User: The target is an NlpC/P60 domain-containing protein from Armatimonadetes bacterium CG_4_8_14_3_um_filter_66_20.

Target sequence: MSVRDSACANPVVQWATTWLDVPFIYGSVREWVEHYEGADCADLLIGAHNKAHPWHSFGYTNANGLAHSEAMTEPGVQGTEGDLIFWDYHGDNETGPPDGKYDHSMICTGGTAAIWASAGWGSDGVLRRCVKRDDWEAWQAMIENESSWAPVTAACLWRRFR

Starting minibinder: QRPRSERELMIEVVEEAEEEVERRLGRPLDDDEDDEENAEEVVAIIRADPRFGEAGERVMDFLERVDLDLFVHLLRRLRRARRERRRQ

Folding the sequences together gives this model.
């Protein structure tokens, strides 16, 4: 099948792929992101945007800042390549509802595919703290279907870089 | 008493593994910045011990679908629930 599919069409997505396997570092700083030394979930997205659009660069902020910034983002559409996905499933670490603070973010690469910086286990059981590909729809389904012990009421927000 | 659900069995596996971490440390766990390391050890215990059986396998399947941050959140909730039960 052609390699010219949706991942090749969006320049922010193309740049995000250049971070694959870069270490996930909570609270990353601009210098680390721009030098591929480490990224958190939001800084990956902003870094990719800034590479794709150096004449329209944004400052670095966390996932919640990016999700709520009308200067940097506008409403997005589920499943759209290059659109951003924000998750609020972690609002108070307790049984309470989401508190409107987004904790995690992904960039959609088209269809159900996404890229994000996270720490997670693969099928081999090895915890990997890196930028990786994942399935945003599977994440949504897990959160929405109330897995047997993670019964958080999650909020999912789609945004788009302006 | 009704049969325990798959969810309840999986929670028991996670709680037993966390209690083993506490035994190895010689102290109860609390909600602190070591939670990621403790969560990794919990997973290692579950993975290494076939005596958890099918419920252990279901926990490992679940972990493929979550990240460390969500699992730490779950552990904090379970730990709080255990502390509440012990106060009674």
């Amino acid at each position: 099948m052609s390699v010219r599919d949706s991942a090749c069409a969006n320049p922010v997505v193309q740049w995000a792929t250049t971070w694959l396997d870069v270490p996930f570092i909570y609270g990353s700083v601009r210098e680390w992101v721009e030098h591929y030394e480490g990224a958190d979930c939001a800084d990956l997205l902003i870094g990719a945007h800034n590479k794709a659009h150096p004449w329209h660069s944004f400052g670095y902020t966390n996932a919640n800042g990016l999700a709520h910034s009308e200067a940097m983002t506008e409403p997005g559409v589920q499943g759209t390549e290059g659109d951003l996905i924000f998750w609020d499933y972690h609002g108070d670490n307790e049984t309470g509802p989401p508190d409107g603070k987004y904790d995690h973010s992904m960039i959609c690469t088209g269809g159900t595919a996404a890229i994000w910086a996270s720490a997670g286990w693969g099928s081999d059981g090895v915890l990997r703290r890196c930028v990786k590909r994942d399935d945003w729809e599977a994440w949504q389904a897990m959160i929405e279907n109330e897995s047997s012990w993670a019964p958080v009421t999650a909020a999912c927000l789609w945004r788009r870089f302006r | 008493q009704r049969p325990r659900s798959e969810r309840e069995l999986m929670i028991e596996v996670v709680e037993e593994a966390e209690e083993e971490v506490e035994r190895r440390l010689g102290r109860p766990l609390d909600d602190d910045e070591d939670d990621e390391e403790n969560a990794e050890e919990v997973v290692a215990i579950i993975r290494a011990d076939p005596r958890f059986g099918e419920a252990g396998e279901r926990v490992m399947d679940f972990l493929e679908r979550v990240d460390l941050d969500l699992f730490v959140h779950l552990l904090r909730r379970l730990r709080r629930a255990r502390r509440e039960r012990r106060r009674q």

All structures and binding effects here are model predictions, not experimental findings.

The first step makes two binder edits, I11L and R77D. I11, in helix 1, rests on target W149, while R77, in helix 4, hydrogen-bonds to that residue's backbone and touches target P151. Is the variant predicted to be a stronger binder?

Advisor: No, it is predicted to be far weaker, with no reliable bound position. Aspartate may be too short and wrongly charged to replace R77, but the two edits cannot be separated. The starting design remains the template, meaning the best design so far, on which each step is made.

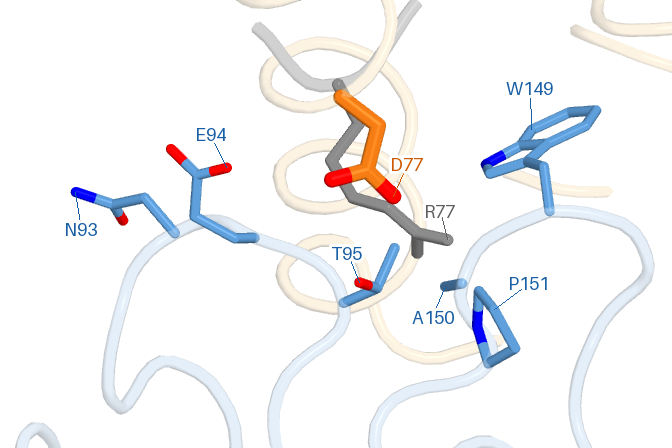
R77D overlaid on the template's pose, with the old side chain gray, the new one orange and target residues, including W149 and P151, blue. Dashes in these pictures mark polar contacts in a single prediction; only those that persist from model to model count as bonds in the text.

User: Binder L70, in helix 4, sits against target Y89 and A150. Does L70N weaken predicted binding?

Advisor: Yes, greatly, and no convincing complex forms in the model. A small polar amide probably cannot replace leucine on this hydrophobic surface.

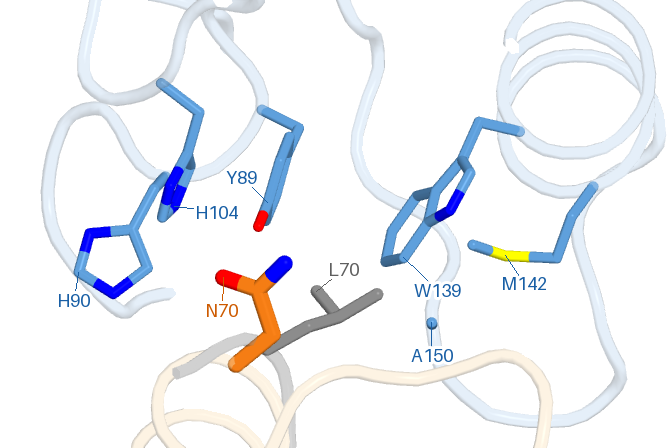
L70N overlaid on the template's pose near target Y89, W139 and A150.

User: Binder L68, in helix 4, makes a backbone hydrogen bond with target A119 and nestles among A119, W121 and L127. Would L68Y be expected to bind less well than the template?

Advisor: Yes, much less well, and its modelled placement is uncertain. Tyrosine could make the same backbone bond, so its bulk or hydroxyl is the likelier problem.

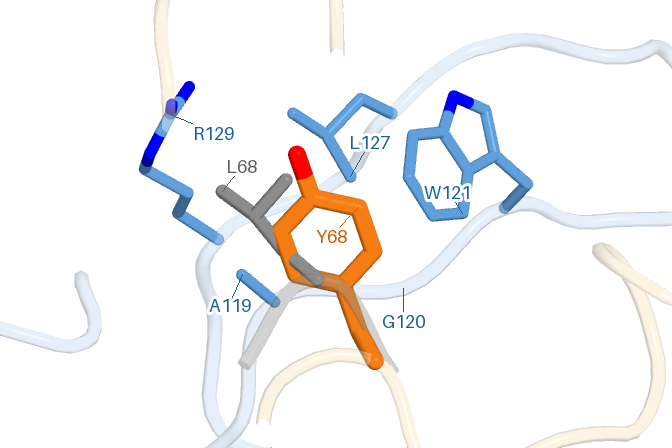
L68Y overlaid on the template's pose near target A119, W121 and L127.

User: Binder E36, in helix 2, only grazes target R129. True or false: E36R would boost predicted affinity.

Advisor: False; computed affinity drops sharply, leaving no dependable pose. The new positive charge may repel target R129.

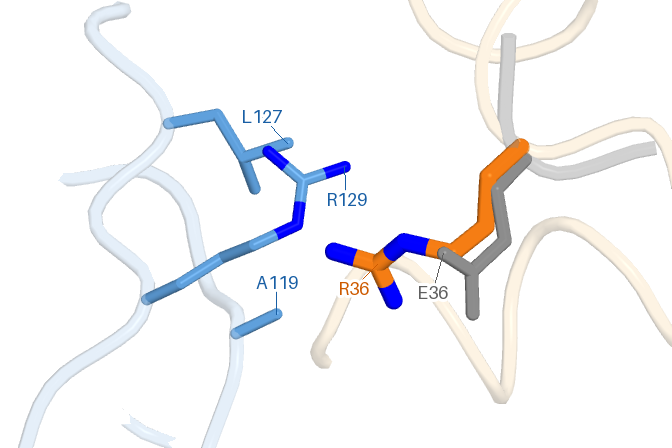
E36R overlaid on the template's pose near target L127 and R129.

User: Binder I11 rests on target W149. For binding, is I11W a predicted upgrade or downgrade?

Advisor: Neither; it is modelled as a sideways move, so I11 stays. Tryptophan brushes target E146, W149 and A150, and binder R77 loses its hydrogen bond to W149. The larger ring apparently finds no snug fit.

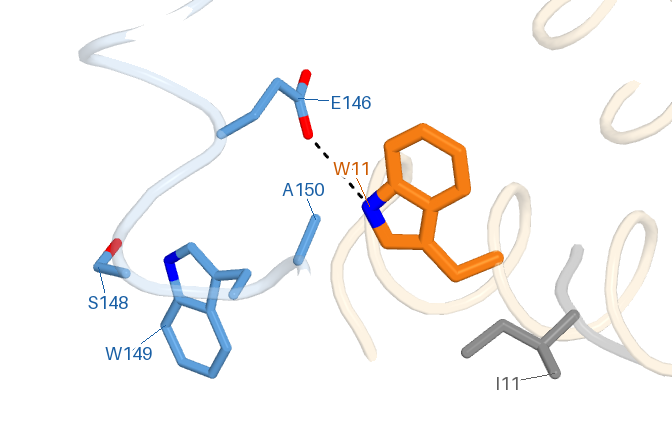
I11W beside target E146, W149 and A150.

User: E36D shortens the binder side chain that grazes target R129. What is your best estimate: does it strengthen, weaken or preserve binding?

Advisor: It preserves binding, by this estimate, and the template keeps E36. Aspartate makes no lasting target contact, which suggests that the light touch is dispensable and that E36R suffers from what arginine adds.

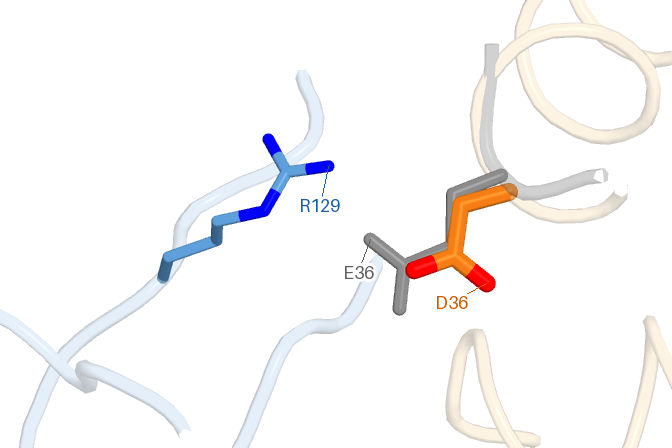
E36D with target R129.

User: Binder R7, in helix 1, lies against target S148. Is R7N a stronger binder in the model?

Advisor: No, it is predicted to be much weaker and cannot be placed reliably. Asparagine may lack the reach or positive charge that suits this spot near target E146.

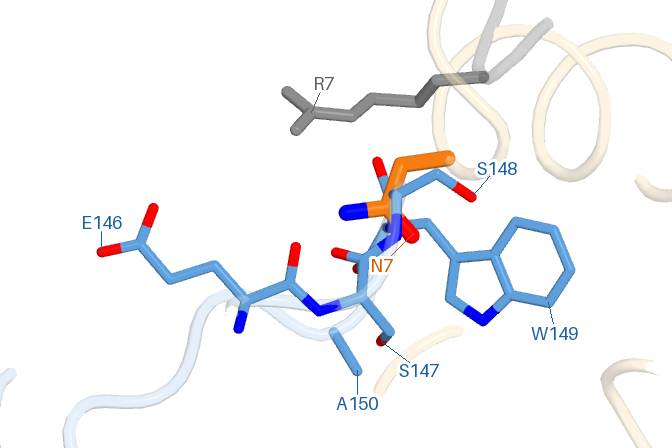
R7N overlaid on the template's pose near target E146, S148 and W149.

User: Binder L74, in helix 4, leans on target W149. Does L74F weaken modelled binding?

Advisor: No, predicted binding looks unaffected, so the template stands. Phenylalanine touches target W149 and A150, and binder L70 gains target V152, but binder R77 loses its hydrogen bond to W149. The gains and loss may cancel.

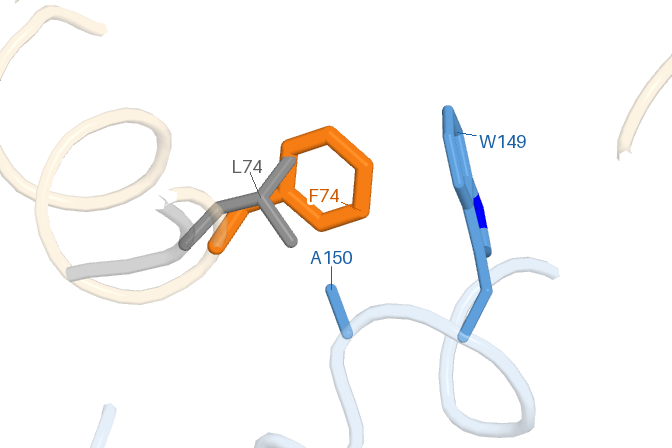
L74F beside target W149 and A150.

User: Binder D67, in the loop before helix 4, touches target W139. Would D67Y be expected to bind less well than the template?

Advisor: Yes, far less well, with no trustworthy pose predicted. A large aromatic ring may crowd the target here or disturb the turn into the helix.

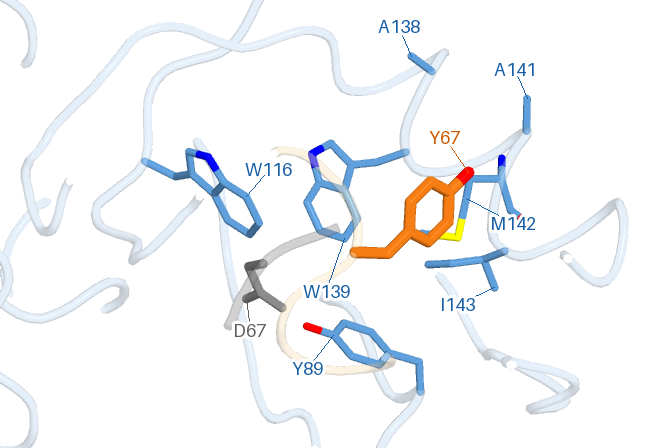
D67Y overlaid on the template's pose near target W116, W139 and M142.

User: Binder E40, in helix 2, contacts target L127 and forms a salt bridge with target R129. True or false: E40Y would raise computed affinity.

Advisor: False; predicted affinity falls steeply, and the binder's position becomes uncertain. Tyrosine has no negative charge to pair with R129, which probably explains the loss.

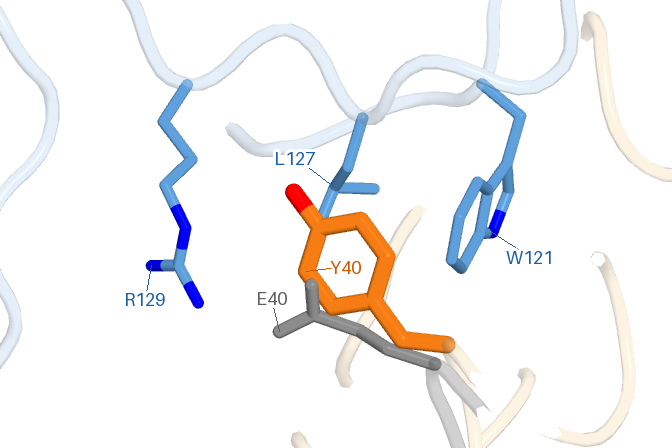
E40Y with target W121, L127 and R129.

User: L74V shrinks the binder leucine that leans on target W149. Is that an upgrade or a downgrade for predicted binding?

Advisor: It is a predicted upgrade and becomes the template. Valine meets target A150 and V152 instead. Binder F62 gains target M142 and binder L70 gains V152, although binder R77 loses its hydrogen bond to W149. The smaller side chain may let its neighbors settle closer, in a way phenylalanine does not.

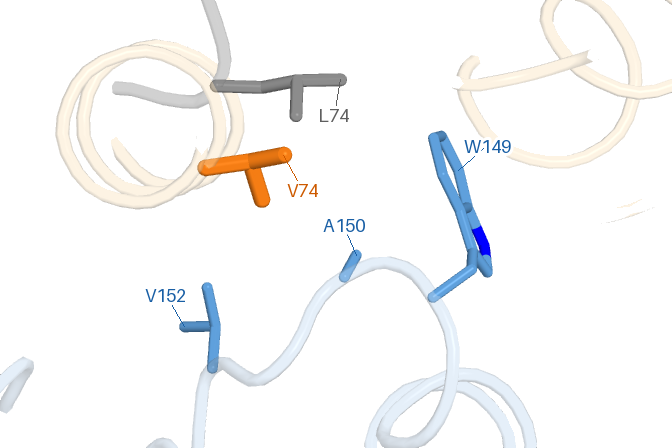
L74V beside target W149, A150 and V152.

User: In this template, binder R7 forms a salt bridge with target E146 and touches W149, while binder L63, in helix 3, rests on target W121. Is a variant with both R7Y and L63E predicted to bind more strongly?

Advisor: No, it is predicted to bind far more weakly, without a well-defined complex. Losing the salt bridge could hurt, as could pressing a carboxylate against tryptophan. This step does not tell them apart.

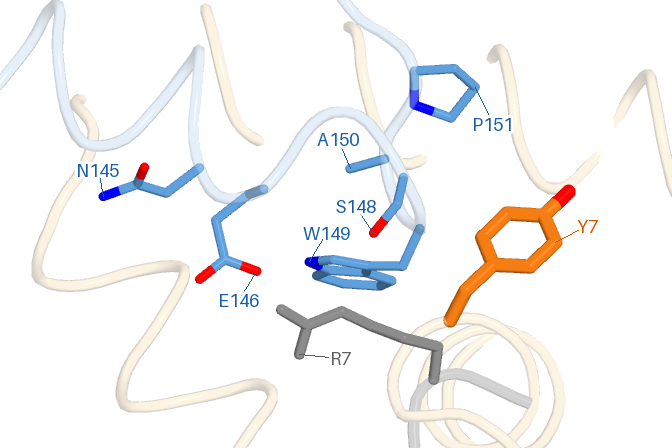
R7Y overlaid on the template's pose near target E146 and W149.

User: Binder I11 now only skims target W149. Does I11V weaken computed binding?

Advisor: No, it looks unchanged in the model, and I11 stays. Valine skims W149 too, and binder D69 picks up target Y89. With both valine and tryptophan tolerated, size seems to matter little here.

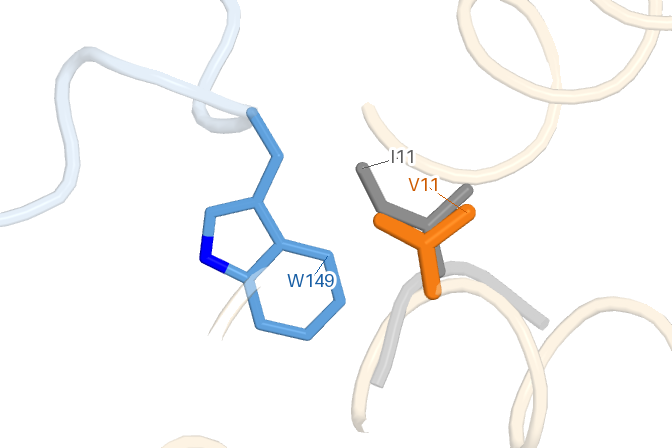
I11V beside target W149.

User: Binder E64, in helix 3, sits against target S123. Would E64R bind less well than the template in the prediction?

Advisor: Yes, the predicted loss is large. Arginine still touches S123, while binder V74 loses target V152. The charge reversal may matter, but these contacts do not explain so big a drop.

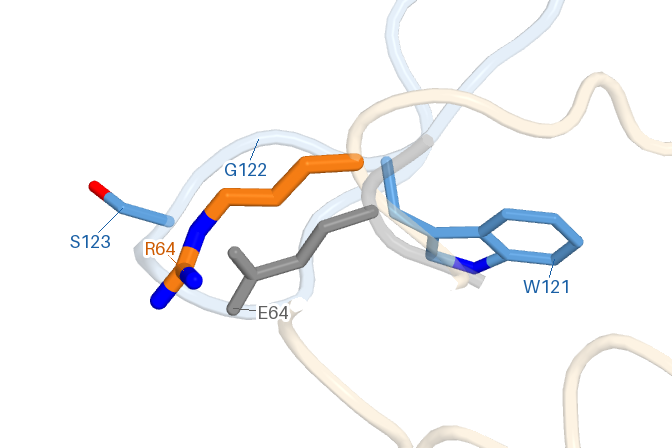
E64R beside target W121, G122 and S123.

User: Binder L70 now nestles among target Y89, W139 and V152. True or false: L70E would boost predicted affinity.

Advisor: False; computed affinity plunges, and no credible pose remains. Burying a charge among these side chains is probably costly, echoing the result with polar asparagine.

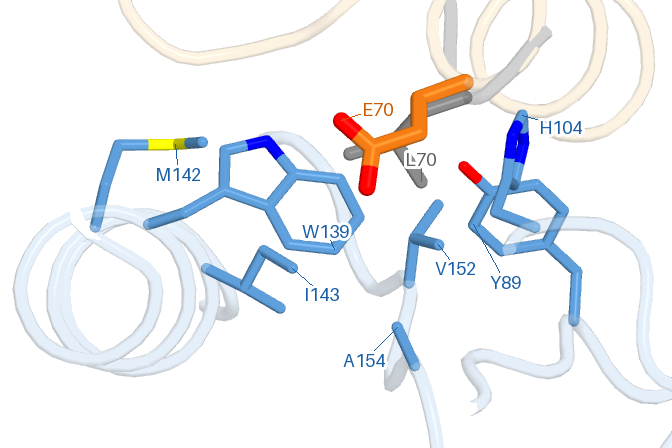
L70E overlaid on the template's pose near target Y89, W139 and V152.

User: Binder M10, in helix 1, lies on target W149. Is M10K an upgrade or a downgrade for modelled binding?

Advisor: An upgrade, the model predicts, and it joins the template. Lysine keeps the W149 contact and adds a salt bridge to target E146. Binder V59 also reaches W149, while binder V66 leaves target M142. Lysine likely fits because its hydrocarbon stem can cover the ring while its charged tip meets the acid.

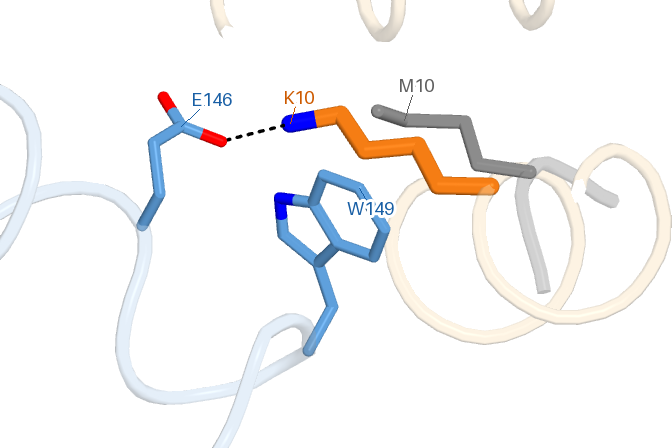
M10K beside target E146 and W149.

User: Binder D67 now hydrogen-bonds to target Y89 and H104 and touches W116, while binder L70 contacts target Y89, I143 and V152. By your best estimate, do D67P and L70F together strengthen, weaken or preserve binding?

Advisor: They strengthen it, by this estimate, and both enter the template. Proline rests on target W116 and W139, and phenylalanine spans target Y89, W139, I143, V152 and T153. Binder D69 gains a hydrogen bond to Y89, and binder H73 reaches V152. Compact proline may steady the loop where tyrosine seems not to fit, and phenylalanine may fill the pocket better, but neither can be credited alone.

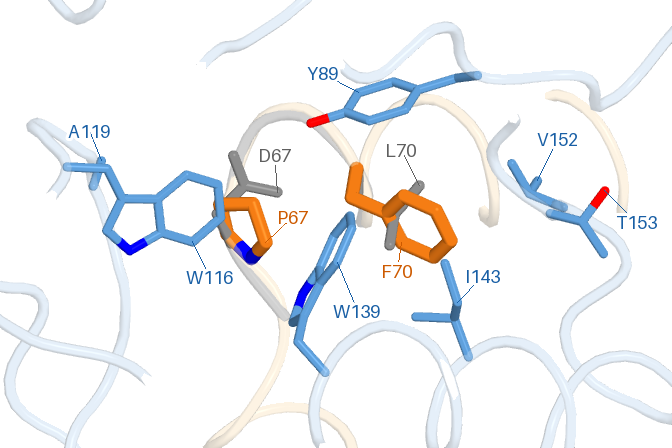
D67P and L70F among target Y89, W116, W139, I143 and V152.

User: F70M replaces the binder ring lying among target Y89, W139, I143, V152 and T153. Is this variant predicted to be a stronger binder?

Advisor: No, it is modelled as weaker, so F70 stays. Methionine keeps those partners except T153. Binder D69 and H73 stop packing against target Y89, and binder R77 leaves target G91. New contacts from binder E64, R65 and V66 apparently do not compensate. A rigid ring probably suits this partly aromatic pocket better than a flexible chain.

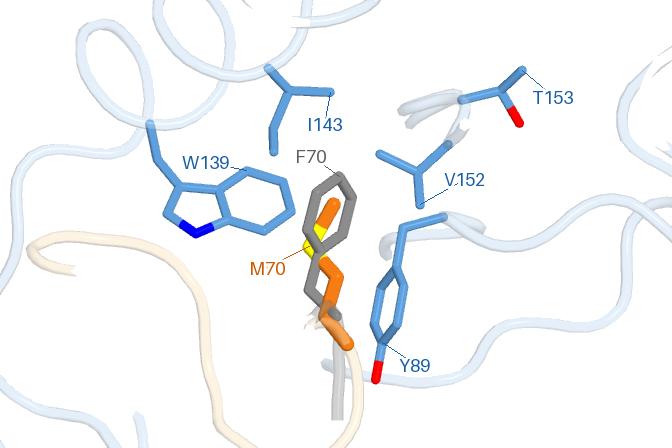
F70M among target Y89, W139, I143, V152 and T153.

User: Which design is best overall?

Advisor: The one carrying M10K, D67P, L70F and L74V, which is predicted to bind far better than the starting design and has a confidently modelled interface.

Final sequence: QRPRSERELKIEVVEEAEEEVERRLGRPLDDDEDDEENAEEVVAIIRADPRFGEAGERVMDFLERVPLDFFVHVLRRLRRARRERRRQ

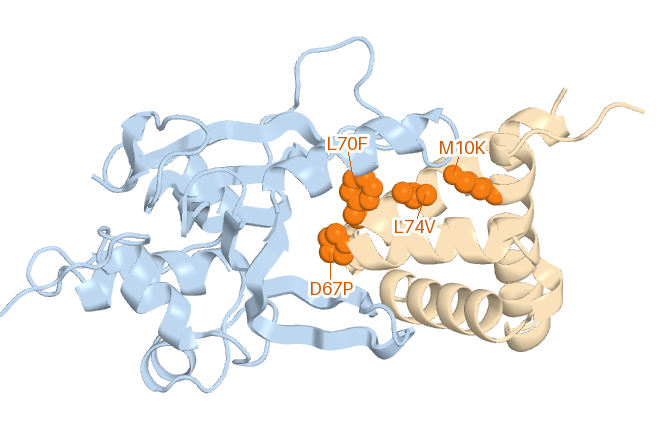
The final complex, with the target pale blue, the binder pale orange and side chains that differ from the start as orange spheres.

User: What does this target want from a binder?

Advisor: The predictions favor a hydrophobic center built on binder helix 4 and the loop before it. That means phenylalanine at 70 for the pocket around target Y89 and W139, paired with proline at 67 against target W116 and W139. They also favor leucine at 68, beside target W121 with its backbone bonded to target A119, and a small valine at 74 against target A150 and V152.

Around that center, they favor complementary charges: binder E40 opposite target R129, and binder K10 opposite target E146, with the long stems of K10 and binder R7 lying on target W149. Binder position 11 tolerates hydrophobic residues of different sizes, and 36 accepts either acid.

They disfavor asparagine or glutamate at binder position 70, tyrosine at 40, 67 or 68, asparagine at 7, and arginine at 36 or 64. Acids at 63 and 77 are also suspect, though each appears only alongside another edit.